Biochemist: Which surface of this N-acyl-L-amino acid amidohydrolase does our 64-residue minibinder cover?

The target sequence: MNQEKARLAGEIKARVNELESQLVAIRRDIHAHPELGFDTLRTASLVTDYLQALGLNPRTGVGRSGVVVDIDGAEPGKTLLLRADMDALPIHEQTGLPFASRYPGKMHACGHDIHTATMLGVATILPHYRQQLKRPGPADIPARGRDARKWR

The starting binder: RYRRVARLPRDATLEELLLAVLDAADDVGGAPKVRIFVLGSPGIVIEIAAADDDDEEEFARRFQ

Structure prediction before any mutation:
Amino acid sequence: MNQEKARLAGEIKARVNELESQLVAIRRDIHAHPELGFDTLRTASLVTDYLQALGLNPRTGVGRSGVVVDIDGAEPGKTLLLRADMDALPIHEQTGLPFASRYPGKMHACGHDIHTATMLGVATILPHYRQQLKRPGPADIPARGRDARKWR
Amino acid sequence: RYRRVARLPRDATLEELLLAVLDAADDVGGAPKVRIFVLGSPGIVIEIAAADDDDEEEFARRFQ
């Protein structure tokens, strides 16, 4: 990882730590209310509400019950696509956890509750780095790297 | 229309995903827009892809 990315990694780690308890609570709520297949309306509504609270513009009903949101880049151009799933499995949860599924025969056994919460974390944190999604500006160019190898 | 850039492990952390997104953004160049899909389709791991096209329904359809 180059020096700029190492600096960003440190900042990202700090922001992730600050957000962790909120995302854990969201994950546990989704885990307690698992939904199967395309019948994921509760989870989709939770995702939509969270994204709207961030001031983003989620679109619903994509593909059936999917939610899509854009985090604008610094300039018009290409699109980077991230995907996670919301669905649970037809499995009866026997874990005994405080946040175990409240619905017999339904369980997030594949971790899609965690993945969904993770996507909300991306939506929360990534906009802070909108400017860093492009190459470093002129101020980031080392002076000794401009004219010759000594510029490195 | 699109190419997969990365598939992250099932247990990837938020920090790992954010760093993977920044790496993918460097790879595609041009300060890309990041579009997040949260789908009710059959499960796969978290996937990062690059696209020149904004067709959300076409991309979502691939996972039905």

Structural biologist: A hydrophobic helical face and the neighbouring strands. Binder helix 1 lies against target I12, V122 and L126, strands 2 and 3 pair with the target's backbone, and helix 2 reaches its V62. Structures and outcomes alike are computed, so a prediction, not an assay, settles each round.

Biochemist: Taking the start as our reference, what does the binder swap R35E do?

Structural biologist: Predicted binding is about unchanged. On strand 2, arginine forms a salt bridge with target D70 but sits near the like-charged R59. Glutamate meets a like charge at D70 instead. Both keep backbone hydrogen bonds to target L80 and L82, which may matter more.

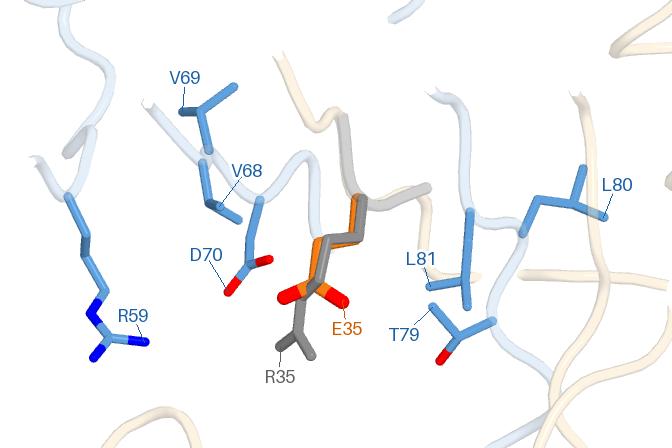
R35E near target R59 and D70, with the old side chain gray, the new one orange and target residues blue. The close-ups each come from a single predicted structure, whose polar contacts are dashed; the text goes by what most predictions agree on, which may be fewer bonds.

Biochemist: And G40A?

Structural biologist: It outperforms in silico and becomes the reference. This loop residue trades a backbone hydrogen bond with target F38 for packing against it. Binder S41 gains a hydrogen bond to target D87, and binder E47 a salt bridge with R83. Alanine may steady the loop.

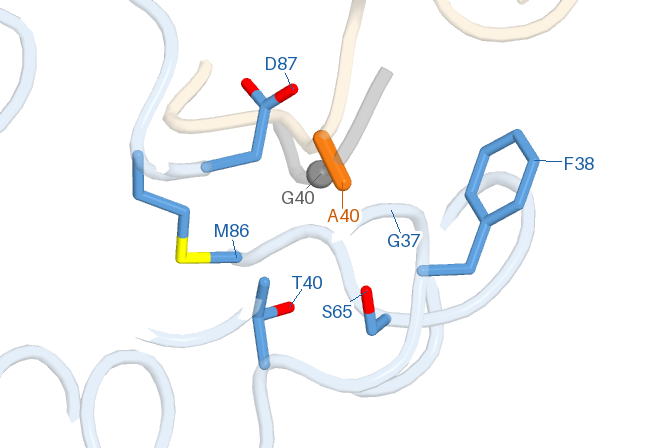
G40A beside target F38 and D87.

Biochemist: What about L14R/L22M/A31L/A49S?

Structural biologist: The set is predicted to weaken binding. Arginine at helix position 14 loses leucine's packing on target G121 and V122. M22 exchanges target L133 for L8 and Y129, loop residue L31 gains a backbone bond to A74, and S49 keeps its strand pairing. Charge on the hydrophobic face is a plausible cause, though no swap is isolated.

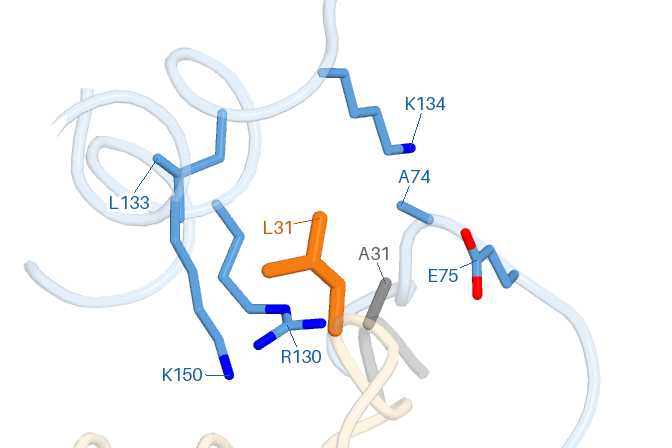
A31L near target A74, R130 and L133.

Biochemist: V38I?

Structural biologist: It makes little difference in silico. The longer strand 2 side chain adds target V47 to its packing on M86 and M119, so there seems to be room, without a clear benefit.

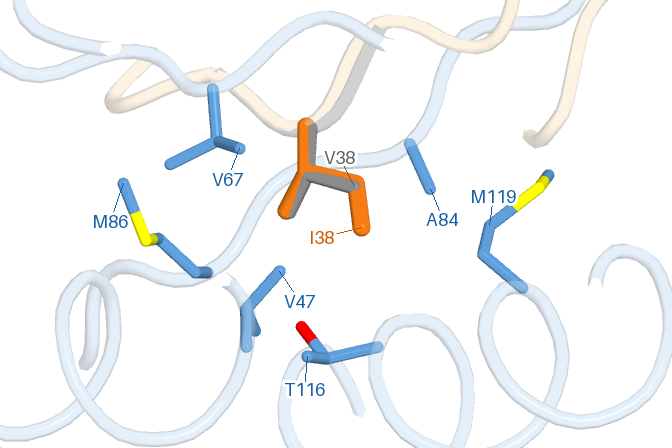
V38I among target V47, M86 and M119.

Biochemist: How does D26Q/A31E/L39R/A40M fare?

Structural biologist: Level with the reference in silico. Q26 settles against target P136, E31 keeps alanine's partners, and M40 reaches G37 and D87 besides F38. R39 loses leucine's packing on target R83 but retains its backbone bonds. Gains and losses may cancel.

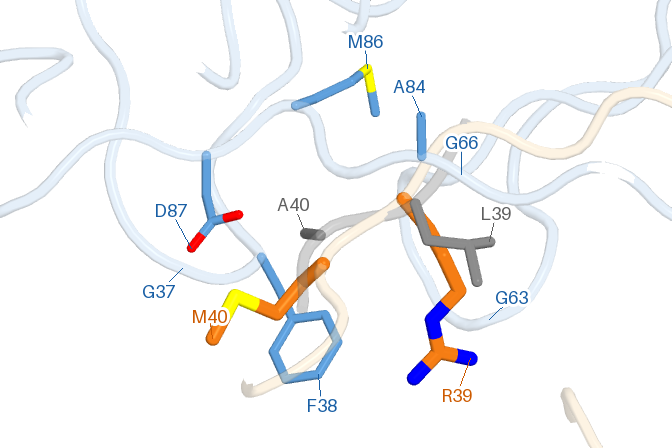
L39R and A40M near target F38, M86 and D87.

Biochemist: And F63Q, in helix 2?

Structural biologist: Predicted binding holds steady. Glutamine rests on target R83 as phenylalanine does and adds a hydrogen bond, so the ring appears dispensable.

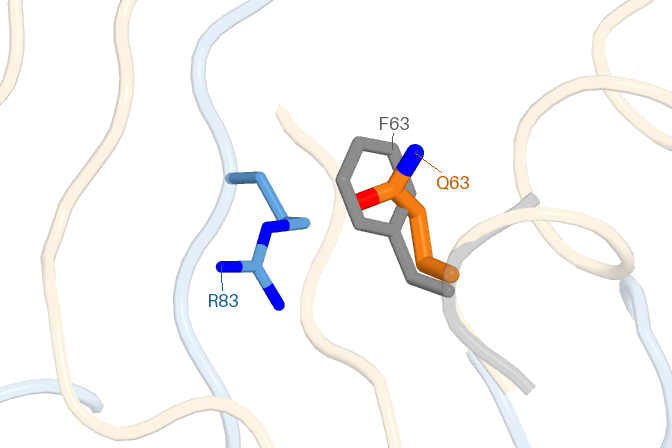
F63Q beside target R83.

Biochemist: A51L?

Structural biologist: That underperforms in silico. Both residues on strand 3 bond to the backbone of target T79 and touch L81, so local contacts don't explain it. Elsewhere, binder helix 2 loses some packing on target V62 and R83, hinting that the bulk shifts it.

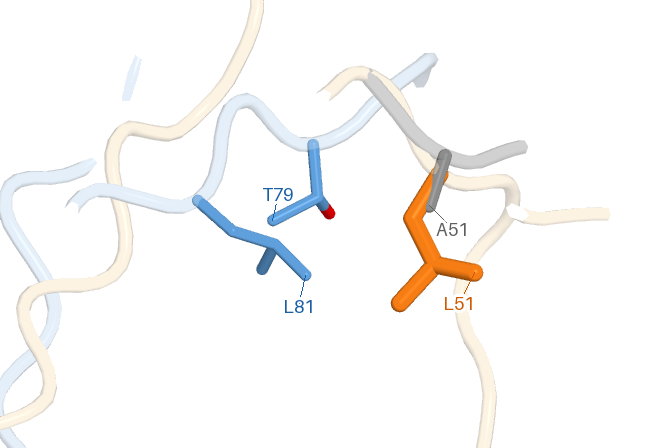
A51L beside target T79 and L81.

Biochemist: What does K33R do?

Structural biologist: It leaves predicted binding much the same. Arginine loses lysine's salt bridge with target D70 and packing on T79, but the backbone bonds to K78 and L80 persist. That bridge seems to contribute little.

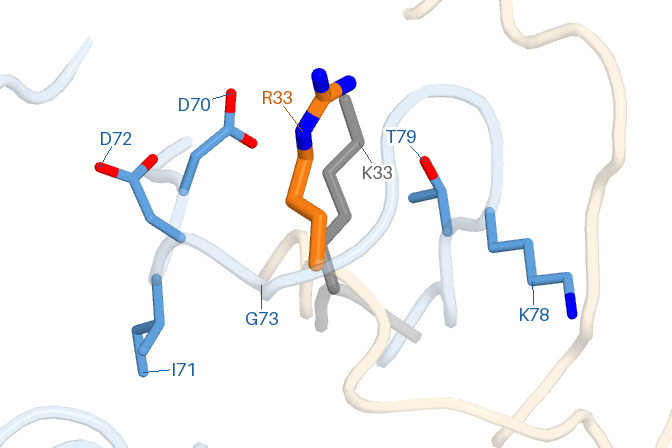
K33R near target D70, K78 and T79.

Biochemist: And R35V?

Structural biologist: A draw in silico. Valine gives up the bridge to target D70, packs on T79 and L81, and preserves the strand pairing. With positive, negative and neutral residues tolerated here, the backbone probably does the work.

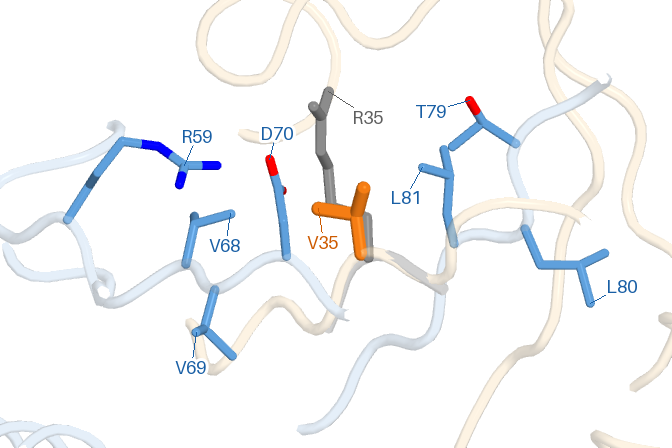
R35V near target D70, T79 and L81.

Biochemist: What happens with E15P/L18K/L22I/A25P?

Structural biologist: Predicted binding is far weaker, and the binder cannot be placed reliably. In the reference, L18 nestles among target I12, V122, I125 and L126, while E15 touches K13, and L22 and A25 touch L133. A buried lysine and prolines within helix 1 could each be disruptive.

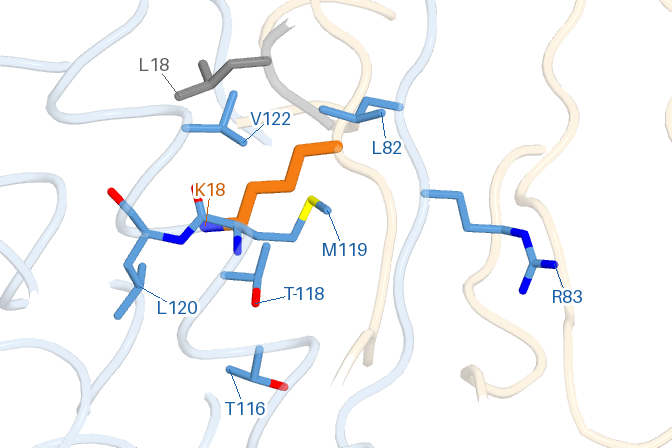
L18K laid onto the earlier design's pose, near target T118, M119 and V122.

Biochemist: And P9I/V34E/A50P/E57M?

Structural biologist: It underperforms heavily in silico, with no trustworthy arrangement to inspect. In the reference, V34 packs on target L80 and L126, E57 lies on V62, and P9 and A50 make little contact. Burying glutamate at 34 or interrupting strand 3 with proline may be responsible.

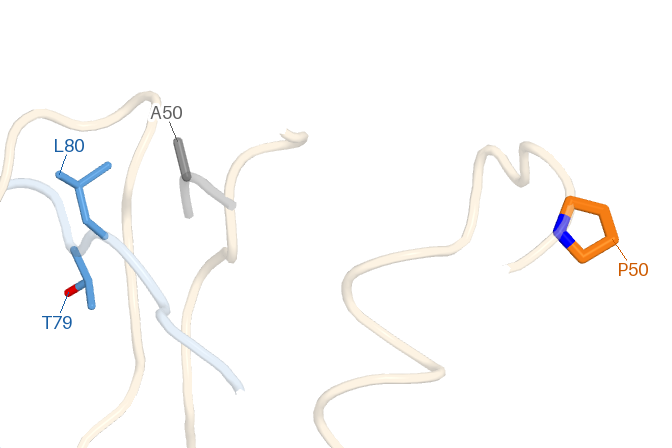
A50P laid onto the earlier design's pose, beside target T79 and L80.

Biochemist: What about A49D?

Structural biologist: This swap is predicted to strengthen binding, and it joins G40A in the reference. Aspartate keeps strand 3's backbone bond to target L81 and now packs against it, while binder R10 gains a hydrogen bond to target C110. The aspartate forms no salt bridge with the target, so why it helps is unclear.

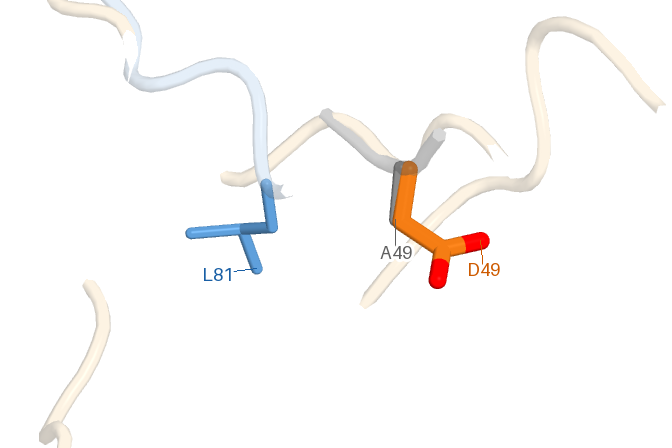
A49D beside target L81.

Biochemist: G43D?

Structural biologist: No real change in silico. The loop keeps its backbone hydrogen bond to target H112 and gains a salt bridge with R83. However, the new charge lies near target D85, and binder S41 loses hydrogen bonds to R83 and D85, perhaps offsetting the gain.

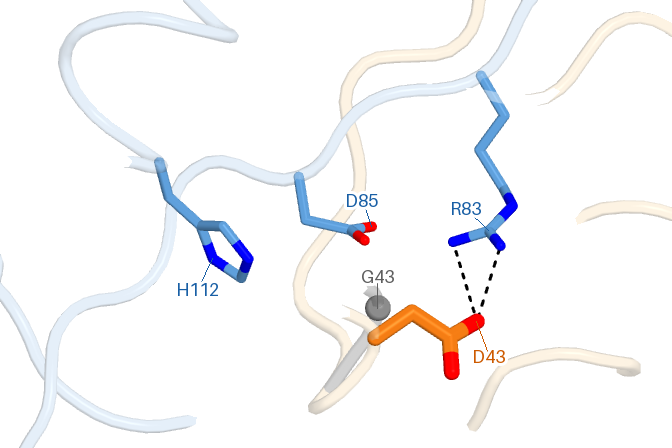
G43D near target R83, D85 and H112.

Biochemist: And P32E/V38I/G43D/A50V together?

Structural biologist: They outperform in silico, and the reference takes them all. In its loop, E32 gains backbone bonds to target G73 and K78, which proline, lacking an amide hydrogen, may have hindered. V50 packs on target K78 and L80, which alanine scarcely reached. I38 adds M119, and D43 bridges to R83. Those two were neutral singly, which points toward 32 or 50, although the combination may matter.

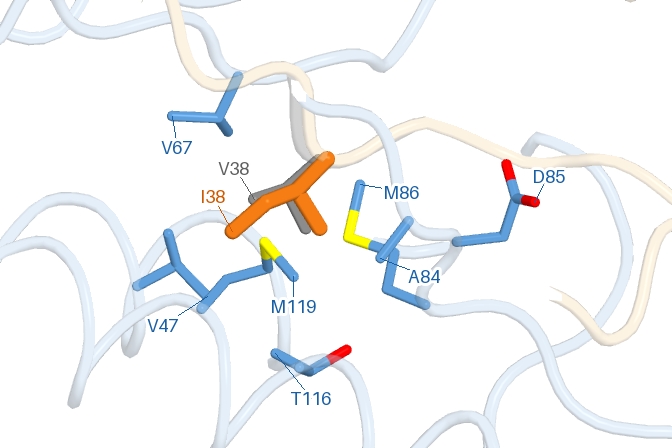
V38I near target V47, M86 and M119.

Biochemist: How about Y2I/S41R/D49V/A51W?

Structural biologist: Binding is predicted to weaken sharply. I2 and V49 both lose packing on target L81, while W51 touches it but forfeits the backbone bond to T79. R41 keeps serine's bond to target D87. Bulk at 51 may disturb strand 3, consistent with A51L, but blame cannot be assigned.

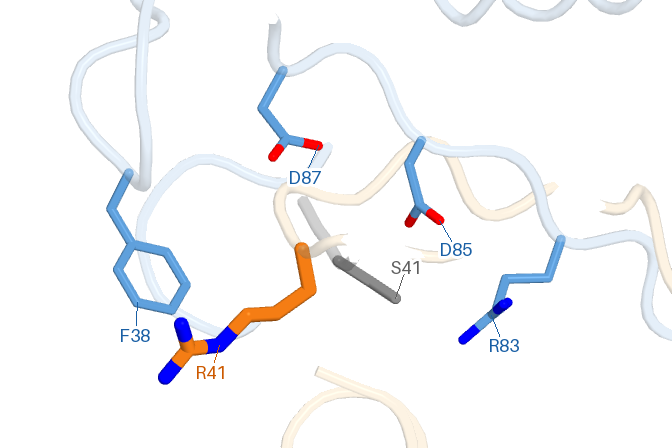
S41R near target R83, D85 and D87.

Biochemist: D26W/V34Y/S41K/Q64S?

Structural biologist: That set underperforms by a wide margin in silico. Y34 loses valine's packing on target L82 and L133, suggesting a poor fit. K41 drops the bond to target D87 and approaches the like-charged R83, and S64 loses the bond to G63. W26 gains packing, including on target L8, without rescuing the set.

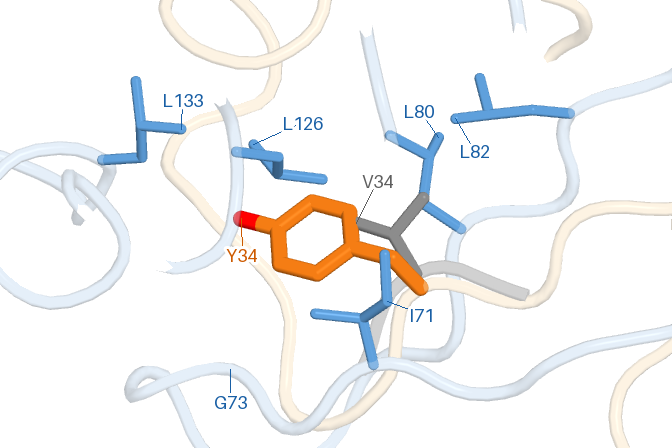
V34Y among target L80, L82, L126 and L133.

Biochemist: And V34I?

Structural biologist: Weaker binding is predicted. Isoleucine keeps valine's backbone bond to target I71 and its packing on L80, L82, L126 and L133, so the contacts offer no explanation. The pocket may simply be too snug for anything larger.

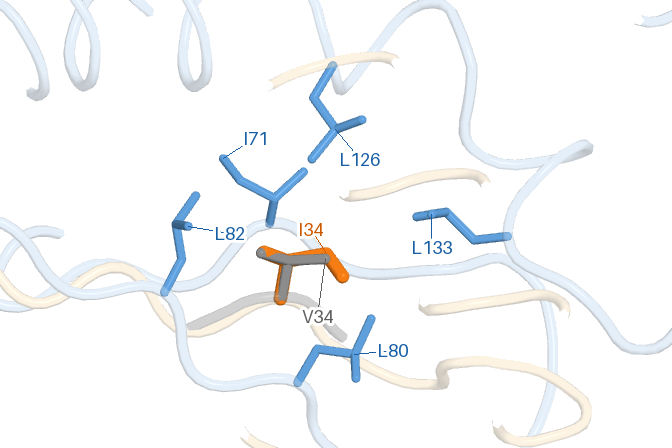
V34I among target I71, L80, L82 and L126.

Biochemist: Which design comes out best overall?

Structural biologist: The one carrying P32E/V38I/G40A/G43D/A49D/A50V. It far outperforms the start in silico, with a confidently predicted interface.

Its sequence: RYRRVARLPRDATLEELLLAVLDAADDVGGAEKVRIFILASPDIVIEIDVADDDDEEEFARRFQ

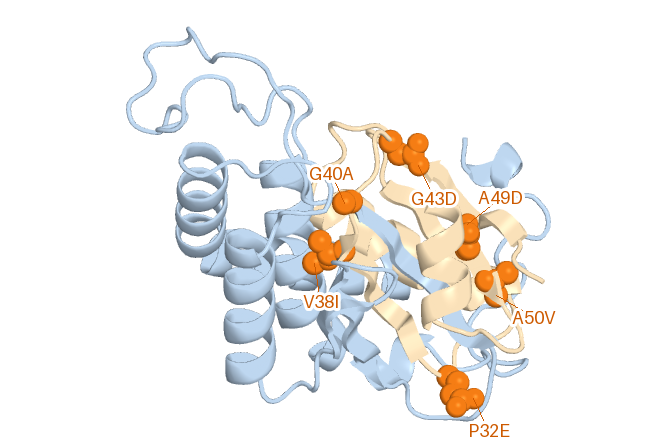
The whole final complex, with the target pale blue, the binder pale orange and side chains differing from the start as orange spheres.

Biochemist: So what does this target want from a binder?

Structural biologist: The predictions favor a hydrophobic helix beside well-paired strands. Binder L14, L17 and L18 cover the patch around target V122, while V34, I36 and valine or isoleucine at 38 supply nonpolar packing from strand 2. Backbone bonds along target K78 to M86 appear more important than the salt bridges from binder positions 33 and 35.

They also favor alanine over glycine at 40, aspartate at 49, and, as part of a set, glutamate at 32 and valine at 50. Keep valine at 34 and a small residue at 51. On the less direct evidence of combined swaps, avoid charges at 14, 18 and 34, and prolines within helix 1 or strand 3.